# Shaping a minibinder for the ribonuclease P protein

The target, the protein component of ribonuclease P: MSSAGLPREARLRRPGEFAALRNSSGRAGGRCFHLRYRDNELGGARLGLAISKRVSKRAVERNRIKRLVRESFRRVRHRLPAIDLMVMAREQAAGVPGPELLGELEALWQKLPTRTTDPAEPLKRSDGPSTIER

The starting design, a 70-residue minibinder: MPEYSDEELREIIERLIEEVKRAKSSEEAERIKDEFKDILAAQSKISDEAWKLFMDFMAIYAAQQARFAQ

The two are predicted to dock like this:
């Protein structure tokens, strides 16, 4: 089933990917979720998830929450820098309606570094004169 | 699920790491991962040391699941 919306290269799954995350660059948290992240060199953000049975004993519900996180991440992925991030649900997520979970996720994404159009990256293609104030 | 001190959490995580290394089936590895997730879900904070150990655990877990799938 491909309704998750995230391409394979956007998901963490291999041992080396988790091993690299041991040295995180930063973290964010809220009532329902923790996350930590690390810069990667792959050109795009990737997501790992951990949803405890303390959030829901029903696998169907845990999978729904995973899908909700992946869809929220997919919508913002283009704005994120090239980071690997691990999102973990806290037990306080238990019983929280989907819209509230999405609101917290949106706030968490905004705490992450923004994809920079590197100021050095905007190269001037013009050969026109420039003001030199050195 | 109790709130553990950093020292208690490290000891628990190191035990879980050894357990997943010795897991004999995909189901056993998954049960150990589930125990770990429950412990983490209950913590208000996760220290940098506990985080490093958690990522070490996940790397070993992923390697074991790949092995069991062969």
């Amino acid at each position: 089933m491909s309704s998750a919306g995230l391409p394979r290269e956007a998901r963490l799954r291999r041992p080396g990917e988790f091993a690299a995350l041991r040295n995180s660059s930063g973290r964010a948290g809220g009532r329902c979720f923790h996350l930590r992240y690390r810069d990667n060199e792959l050109g795009g953000a990737r997501l790992g998830l951990a949803i405890s049975k303390r959030v829901s004993k029903r696998a169907v519900e845990r999978n729904r929450i995973k899908r909700l996180v992946r869809e929220s991440f997919r919508r913002v992925r283009h704005r994120l820098p090239a980071i690997d991030l691990m999102v973990m649900a806290r037990e306080q997520a238990a019983g929280v309606p989907g819209p509230e979970l999405l609101g917290e996720l949106e706030a968490l994404w905004q705490k992450l570094p923004t994809r920079t159009t590197d100021p050095a990256e905007p190269l001037k293609r013009s050969d026109g004169p420039s003001t030199i104030e050195r | 699920m109790p709130e553990y001190s950093d020292e208690e959490l490290r000891e628990i995580i190191e035990r879980l790491i050894e357990e997943v290394k010795r897991a004999k089936s995909s189901e056993e590895a998954e049960r150990i991962k589930d125990e770990f997730k429950d412990i983490l879900a209950a913590q208000s904070k996760i220290s940098d040391e506990a985080w490093k150990l958690f990522m070490d655990f996940m790397a070993i877990y992923a390697a074991q699941q790949a092995r069991f799938a062969q």

The site had a nonpolar middle and a basic rim. On the target, a helix presented P15, F18, A19 and L21, while strands supplied A50, M86 and M88. Around them stood R14, R22, R27, R36 and a loop carrying S52, K53 and R54. The binder laid its second helix against that loop and its third across the target's strands and helix.

Each trial altered the best design so far, called the template. All structures and outcomes here were predicted by a model, and none was measured in an experiment.

## The third helix, from end to end

Trial 1 made W51S, which was computed to be strongly negative for binding relative to the template. The binder's W51 had rested against the target's R22, R36, M86 and M88 and hydrogen-bonded to the backbone of L21. With serine, the binder could not be placed reliably. So small a side chain probably left most of the ring's space empty.

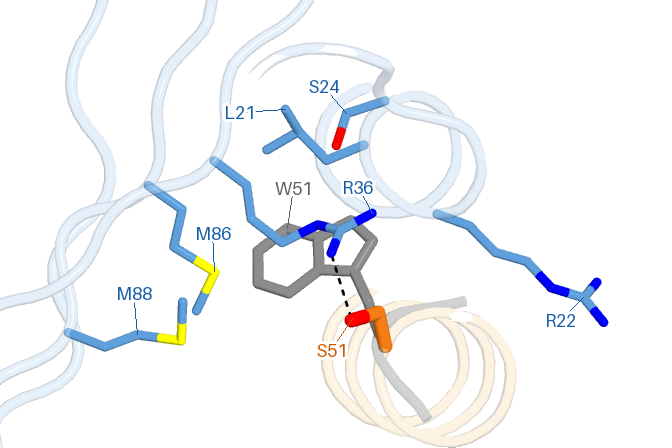
W51S, with the old side chain in gray, the new one in orange, and target residues including L21, R22, R36, M86 and M88 in blue. These views use one predicted model apiece and draw its polar contacts as dashes; the description keeps to bonds found in a majority of the models.

Trial 2 combined D48G and D56L, and we'd expect this variant to bind far more weakly than the template. The binder's D48 had formed salt bridges with the target's R27 and R36, as D56 had with R22. No dependable binding arrangement emerged without them. Removing acids that faced arginines was a plausible cause, though the trial could not divide the blame between the changes.

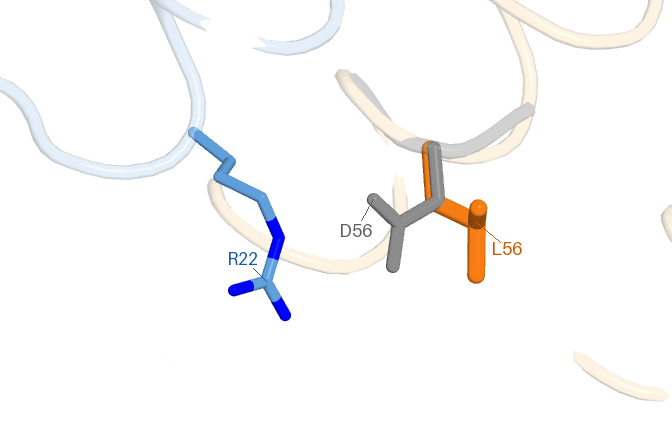
D56L beside the target's R22, with the variant laid onto the template's pose.

In trial 3, A66E was predicted to boost affinity. The alanine had made no lasting contact, whereas the longer glutamate reached the target's P15. An acid may also have suited the neighborhood of the target's R14, although no salt bridge appeared in this variant. A66E was carried forward.

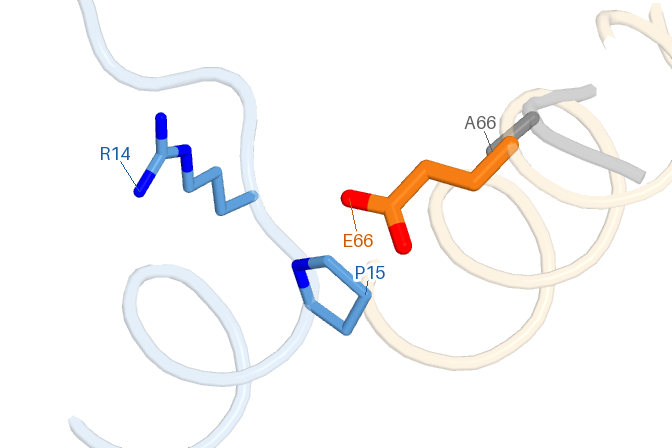
A66E near the target's R14 and P15.

## The basic loop and the central surface

Trial 4 paired D38N with A42K, giving a binder modelled as looser than the template. Asparagine kept D38's hydrogen bond to the backbone of the target's K53 and its contact with R54, but lost the hydrogen bond to S52. The binder's A42 had only grazed the target's R54 and E91, while lysine brought a positive charge up against R54. That arginine also gained contact with the binder's A41 and lost it with M1. Either the missing bond or the poorer charge match could have been responsible.

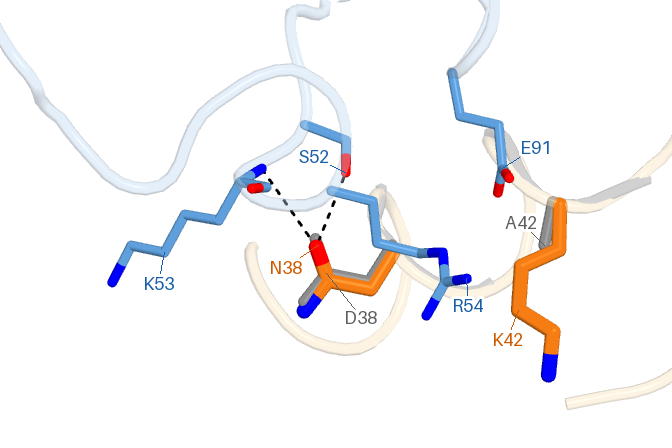
D38N and A42K with the target's S52, K53, R54 and E91.

Trial 5, W51Q, came out heavily negative for computed binding. Tryptophan had spanned the target's arginines and methionines, and the glutamine variant found no convincing fit. Glutamine can donate a hydrogen bond too, so the result suggested that a donor was not enough without the broad ring.

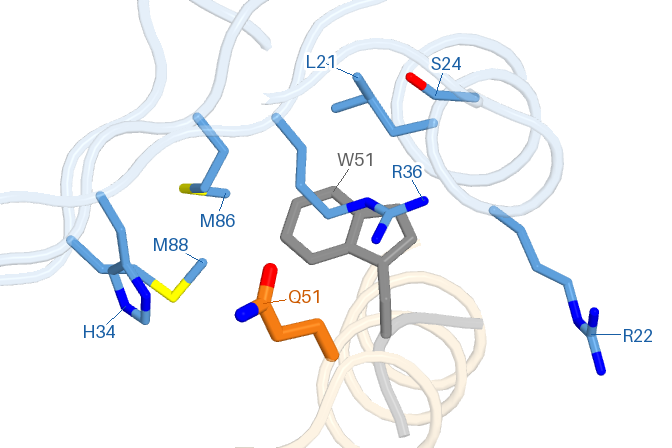
W51Q among the target's L21, R22, H34, R36, M86 and M88.

For trial 6, D56Q with A62M, we'd expect much weaker binding than the template's. Glutamine removed the charge that had paired with the target's R22, and methionine added bulk where alanine had sat against the target's P15 and F18. The binder's placement became uncertain, so a lost salt bridge and crowding both remained possible explanations.

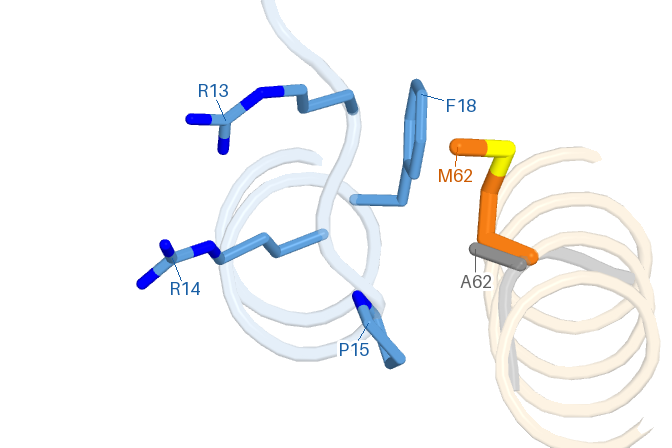
A62M near the target's R13, R14, P15 and F18, with the variant laid onto the template's pose.

The D34E change in trial 7 was predicted to compromise affinity severely. Aspartate had formed a salt bridge with the target's K53, which glutamate hardly brushed. The charge was the same, so the extra methylene probably carried the acid out of position. Even a conservative substitution can upset the geometry of an ion pair.

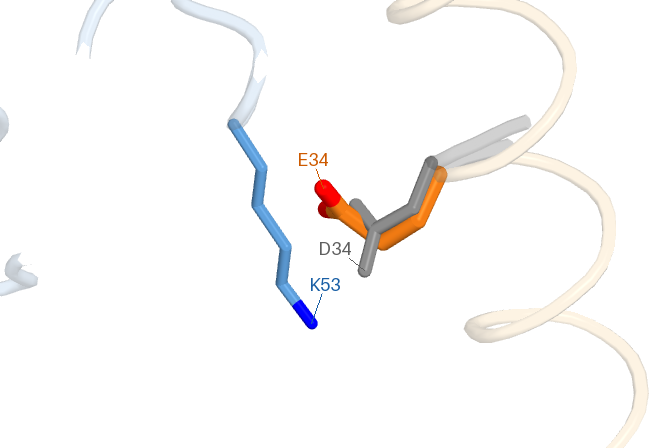
D34E beside the target's K53.

Trial 8 introduced F54D, and the modelled binder was far looser than the template. Phenylalanine had covered the target's M86 and M88, and with aspartate there was no trustworthy bound structure. Methionines offer a carboxylate little in exchange for the water it must shed, which likely compounded the loss of the ring.

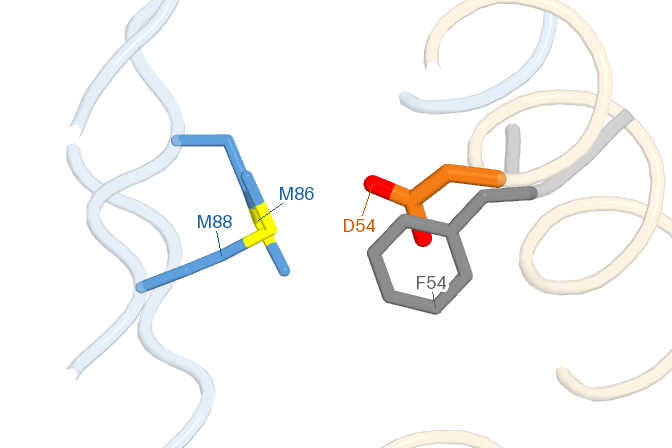
F54D over the target's M86 and M88, with the variant laid onto the template's pose.

Computed against the template, D38Y in trial 9 was negative for binding. Tyrosine still leaned on the target's K53 and R54, but gave up aspartate's hydrogen bonds to S52 and the K53 backbone. The backbone of the binder's S44 also lost its bond to the target's R90. Like asparagine earlier, tyrosine lacked both the charge and the bond to S52, suggesting that this loop preferred a small acid.

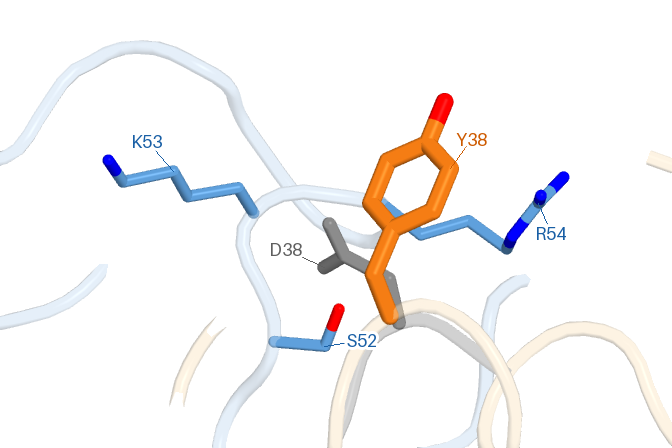
D38Y with the target's S52, K53 and R54.

## Along the target's strands

For the A41L variant of trial 10, we'd expect binding on par with the template's. Alanine had made a backbone-to-backbone hydrogen bond with the target's E91, while leucine instead touched the target's A50, I51, S52 and M88. Meanwhile, the binder's K37, S44 and I46 lost contacts with the target's S52, R90 and M88, respectively. Gains and losses seemed to cancel, and the template kept alanine.

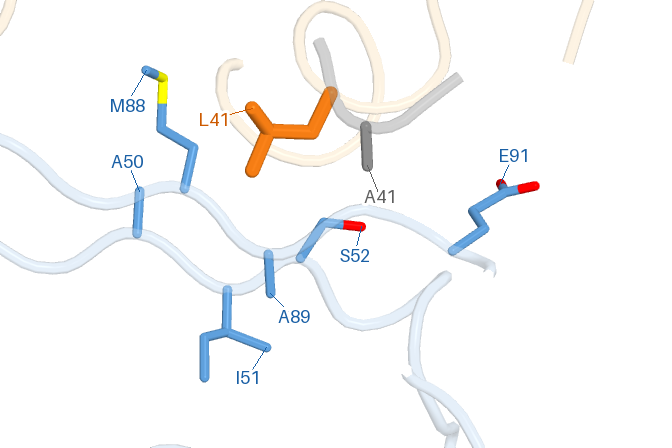
A41L among the target's A50, I51, S52, M88 and E91.

In trial 11, W51Y was predicted to cut affinity sharply. Tyrosine retained an aromatic ring, yet the binder again had no well-defined position. Together with serine and glutamine, it implied that the surface around the target's R36 and M88 called for the particular size and shape of tryptophan.

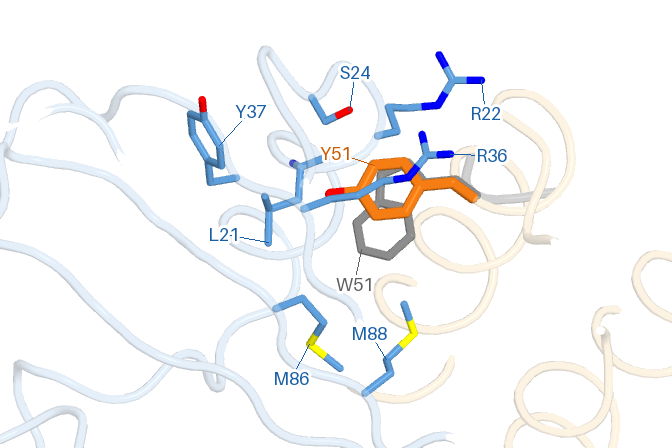
W51Y near the target's L21, R22, R36, M86 and M88, with the variant laid onto the template's pose.

Trial 12 made K37L, and the binder was modelled as tighter than the template. Leucine preserved lysine's contacts with the target's A50 and S52 while dropping its hydrogen bond to the I51 backbone. A nonpolar side chain may have suited that spot better, and shedding a positive charge near the basic loop may also have helped. K37L joined A66E in the template.

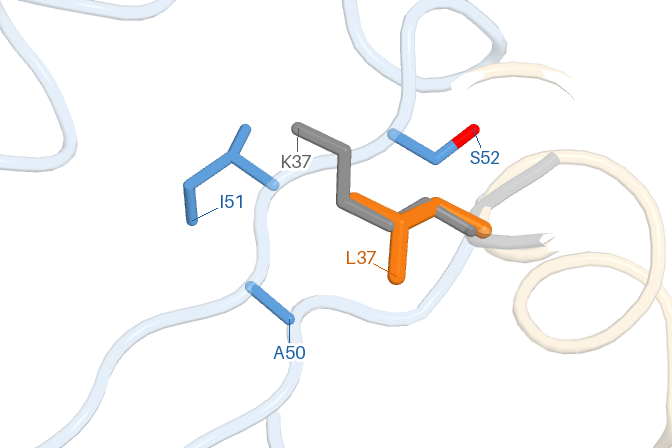
K37L against the target's A50, I51 and S52.

Trial 13 combined L37F and M55F, a pair computed to be positive for binding. Like leucine, F37 lay against the target's A50 and S52. F55 kept methionine's contacts with the target's L21 and R22, left F18, and reached R36 and M86.

Other binder residues adjusted. W51 gained contact with the target's H34 but lost its hydrogen bond to L21, I46 lost its contact with the target's H34 and its backbone bond to R36, and E66 formed a salt bridge with the target's R14. The rings may have filled the interface more fully, but neither could be credited alone. Both entered the template.

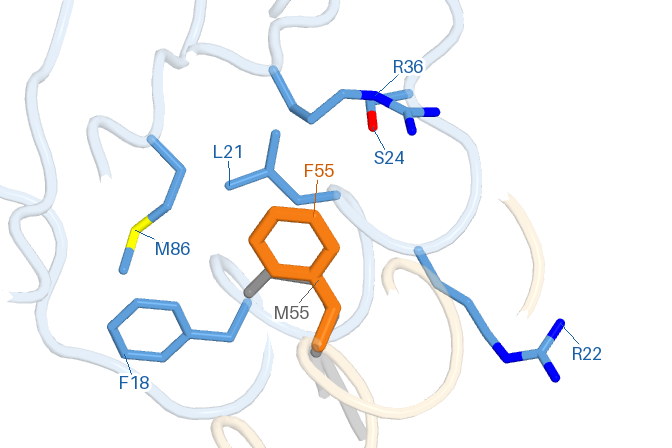
M55F among the target's F18, L21, R22, R36 and M86.

## The target's helix and the rim

For trial 14, A42R with A63Q, we'd expect weaker binding than the template's. Both positions kept their target partners, R54 for position 42 and P15 for position 63, but arginine set a like charge beside R54. Repulsion would fit the earlier A42K variant as well, although neither basic residue was tested by itself.

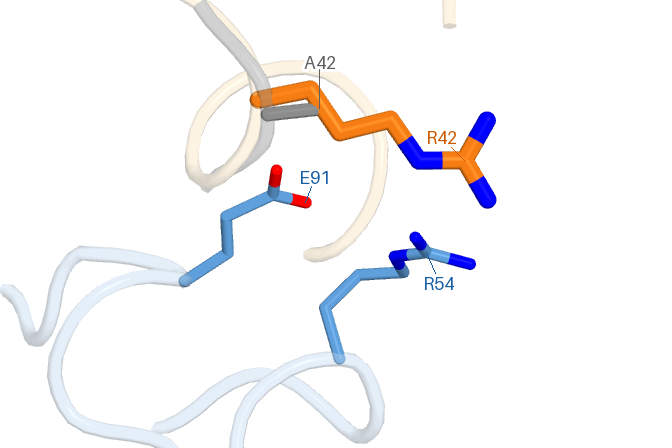
A42R near the target's R54 and E91.

The F55Y change in trial 15 was predicted to cost a great deal of affinity. Tyrosine stayed in touch with the target's L21, R22 and M86 but lost R36. Its added hydroxyl may have been hard to accommodate, either displacing the ring or becoming buried without a partner.

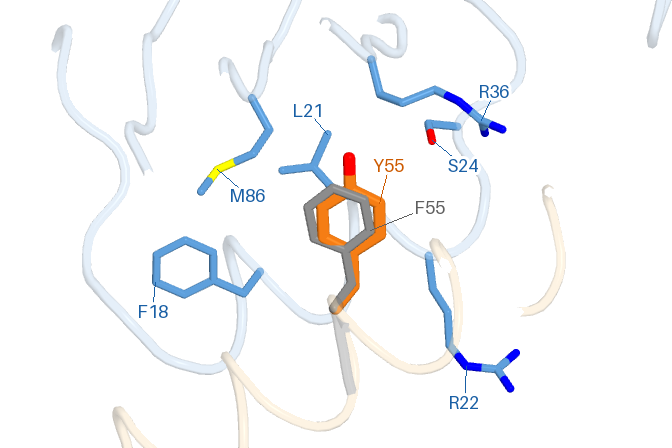
F55Y with the target's L21, R22, R36 and M86.

Trial 16, A59E, gave a binder computed to be much looser than the template. Alanine had nestled against the target's P15, F18 and A19. Glutamate touched P15 and G16 and hydrogen-bonded to the target's backbone at G16, F18 and A19. Those new bonds did not explain the result. Forcing a large, charged group into a snug nonpolar spot may have cost more than they returned.

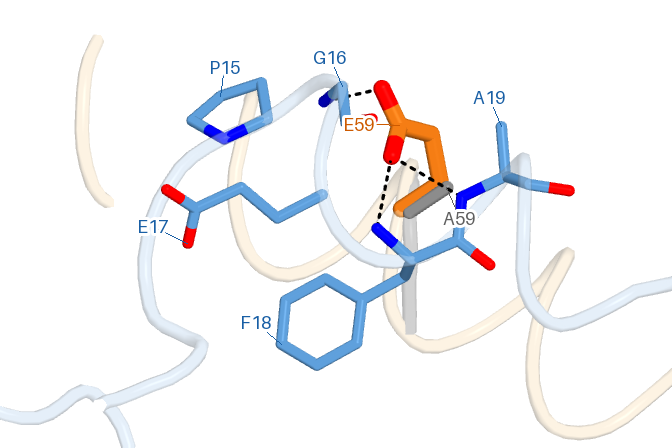
A59E beside the target's P15, G16, E17, F18 and A19.

In trial 17, D34P was computed to be strongly negative for binding. Proline still touched the target's K53 but could not form aspartate's salt bridge, and it may have strained the second helix. New contacts from the binder's I46 and F54 to the target's H34 and A50, respectively, apparently did not compensate. As with D34E, the decline accompanied a lost ion pair.

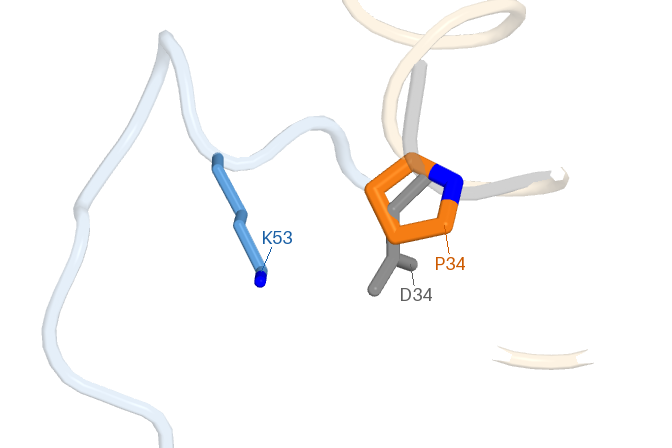
D34P next to the target's K53.

For the A62G variant of trial 18, we'd expect far weaker binding than the template's. Alanine's methyl group had met the target's P15 and F18, while glycine only skimmed P15. Elsewhere, the binder's I46 gained contact with the target's H34. The lost packing probably mattered more, and glycine's flexibility may also have loosened the third helix.

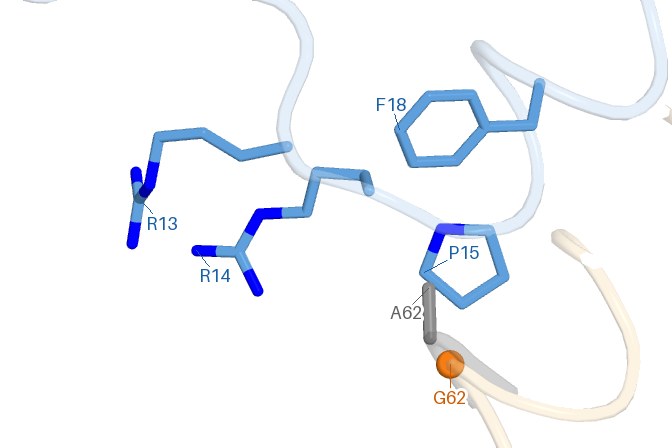
A62G near the target's R13, R14, P15 and F18.

## The whole interface

The best design came from trial 13. It differed from the start by K37F, M55F and A66E, was predicted to bind far better, and had a confidently modelled interface.

Its sequence: MPEYSDEELREIIERLIEEVKRAKSSEEAERIKDEFFDILAAQSKISDEAWKLFFDFMAIYAAQQERFAQ

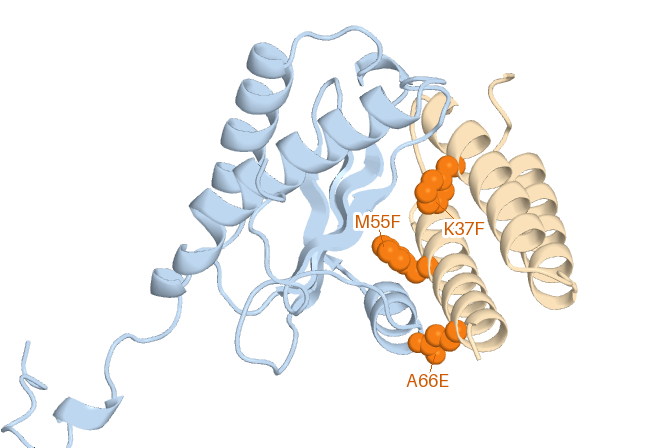
The final complex, with the target in pale blue, the binder in pale orange, and the side chains that differ from the start as orange spheres.

The predictions favored a binder with an aromatic center: W51, F54 and F55 over the target's M86, M88 and neighboring arginines. Tyrosine was a poor substitute at both 51 and 55. At binder position 37, facing the target's A50 and S52, they preferred leucine to lysine, while phenylalanine was supported only in combination with F55. Against the target's P15 and F18 they favored alanine at 59 and 62, small enough to fit closely but still able to pack.

Around that center, the predictions favored well-placed acids: the binder's D34 at the target's K53, D38 at the S52 loop, and E66 by R14 and P15. The binder's D48 and D56 also paired with target arginines, though neither was changed alone. The things to avoid, by these predictions, were acids in the nonpolar contacts at 54 and 59, glycine at 62, a longer acid or proline at 34, and probably a positive charge at 42, beside the target's R54.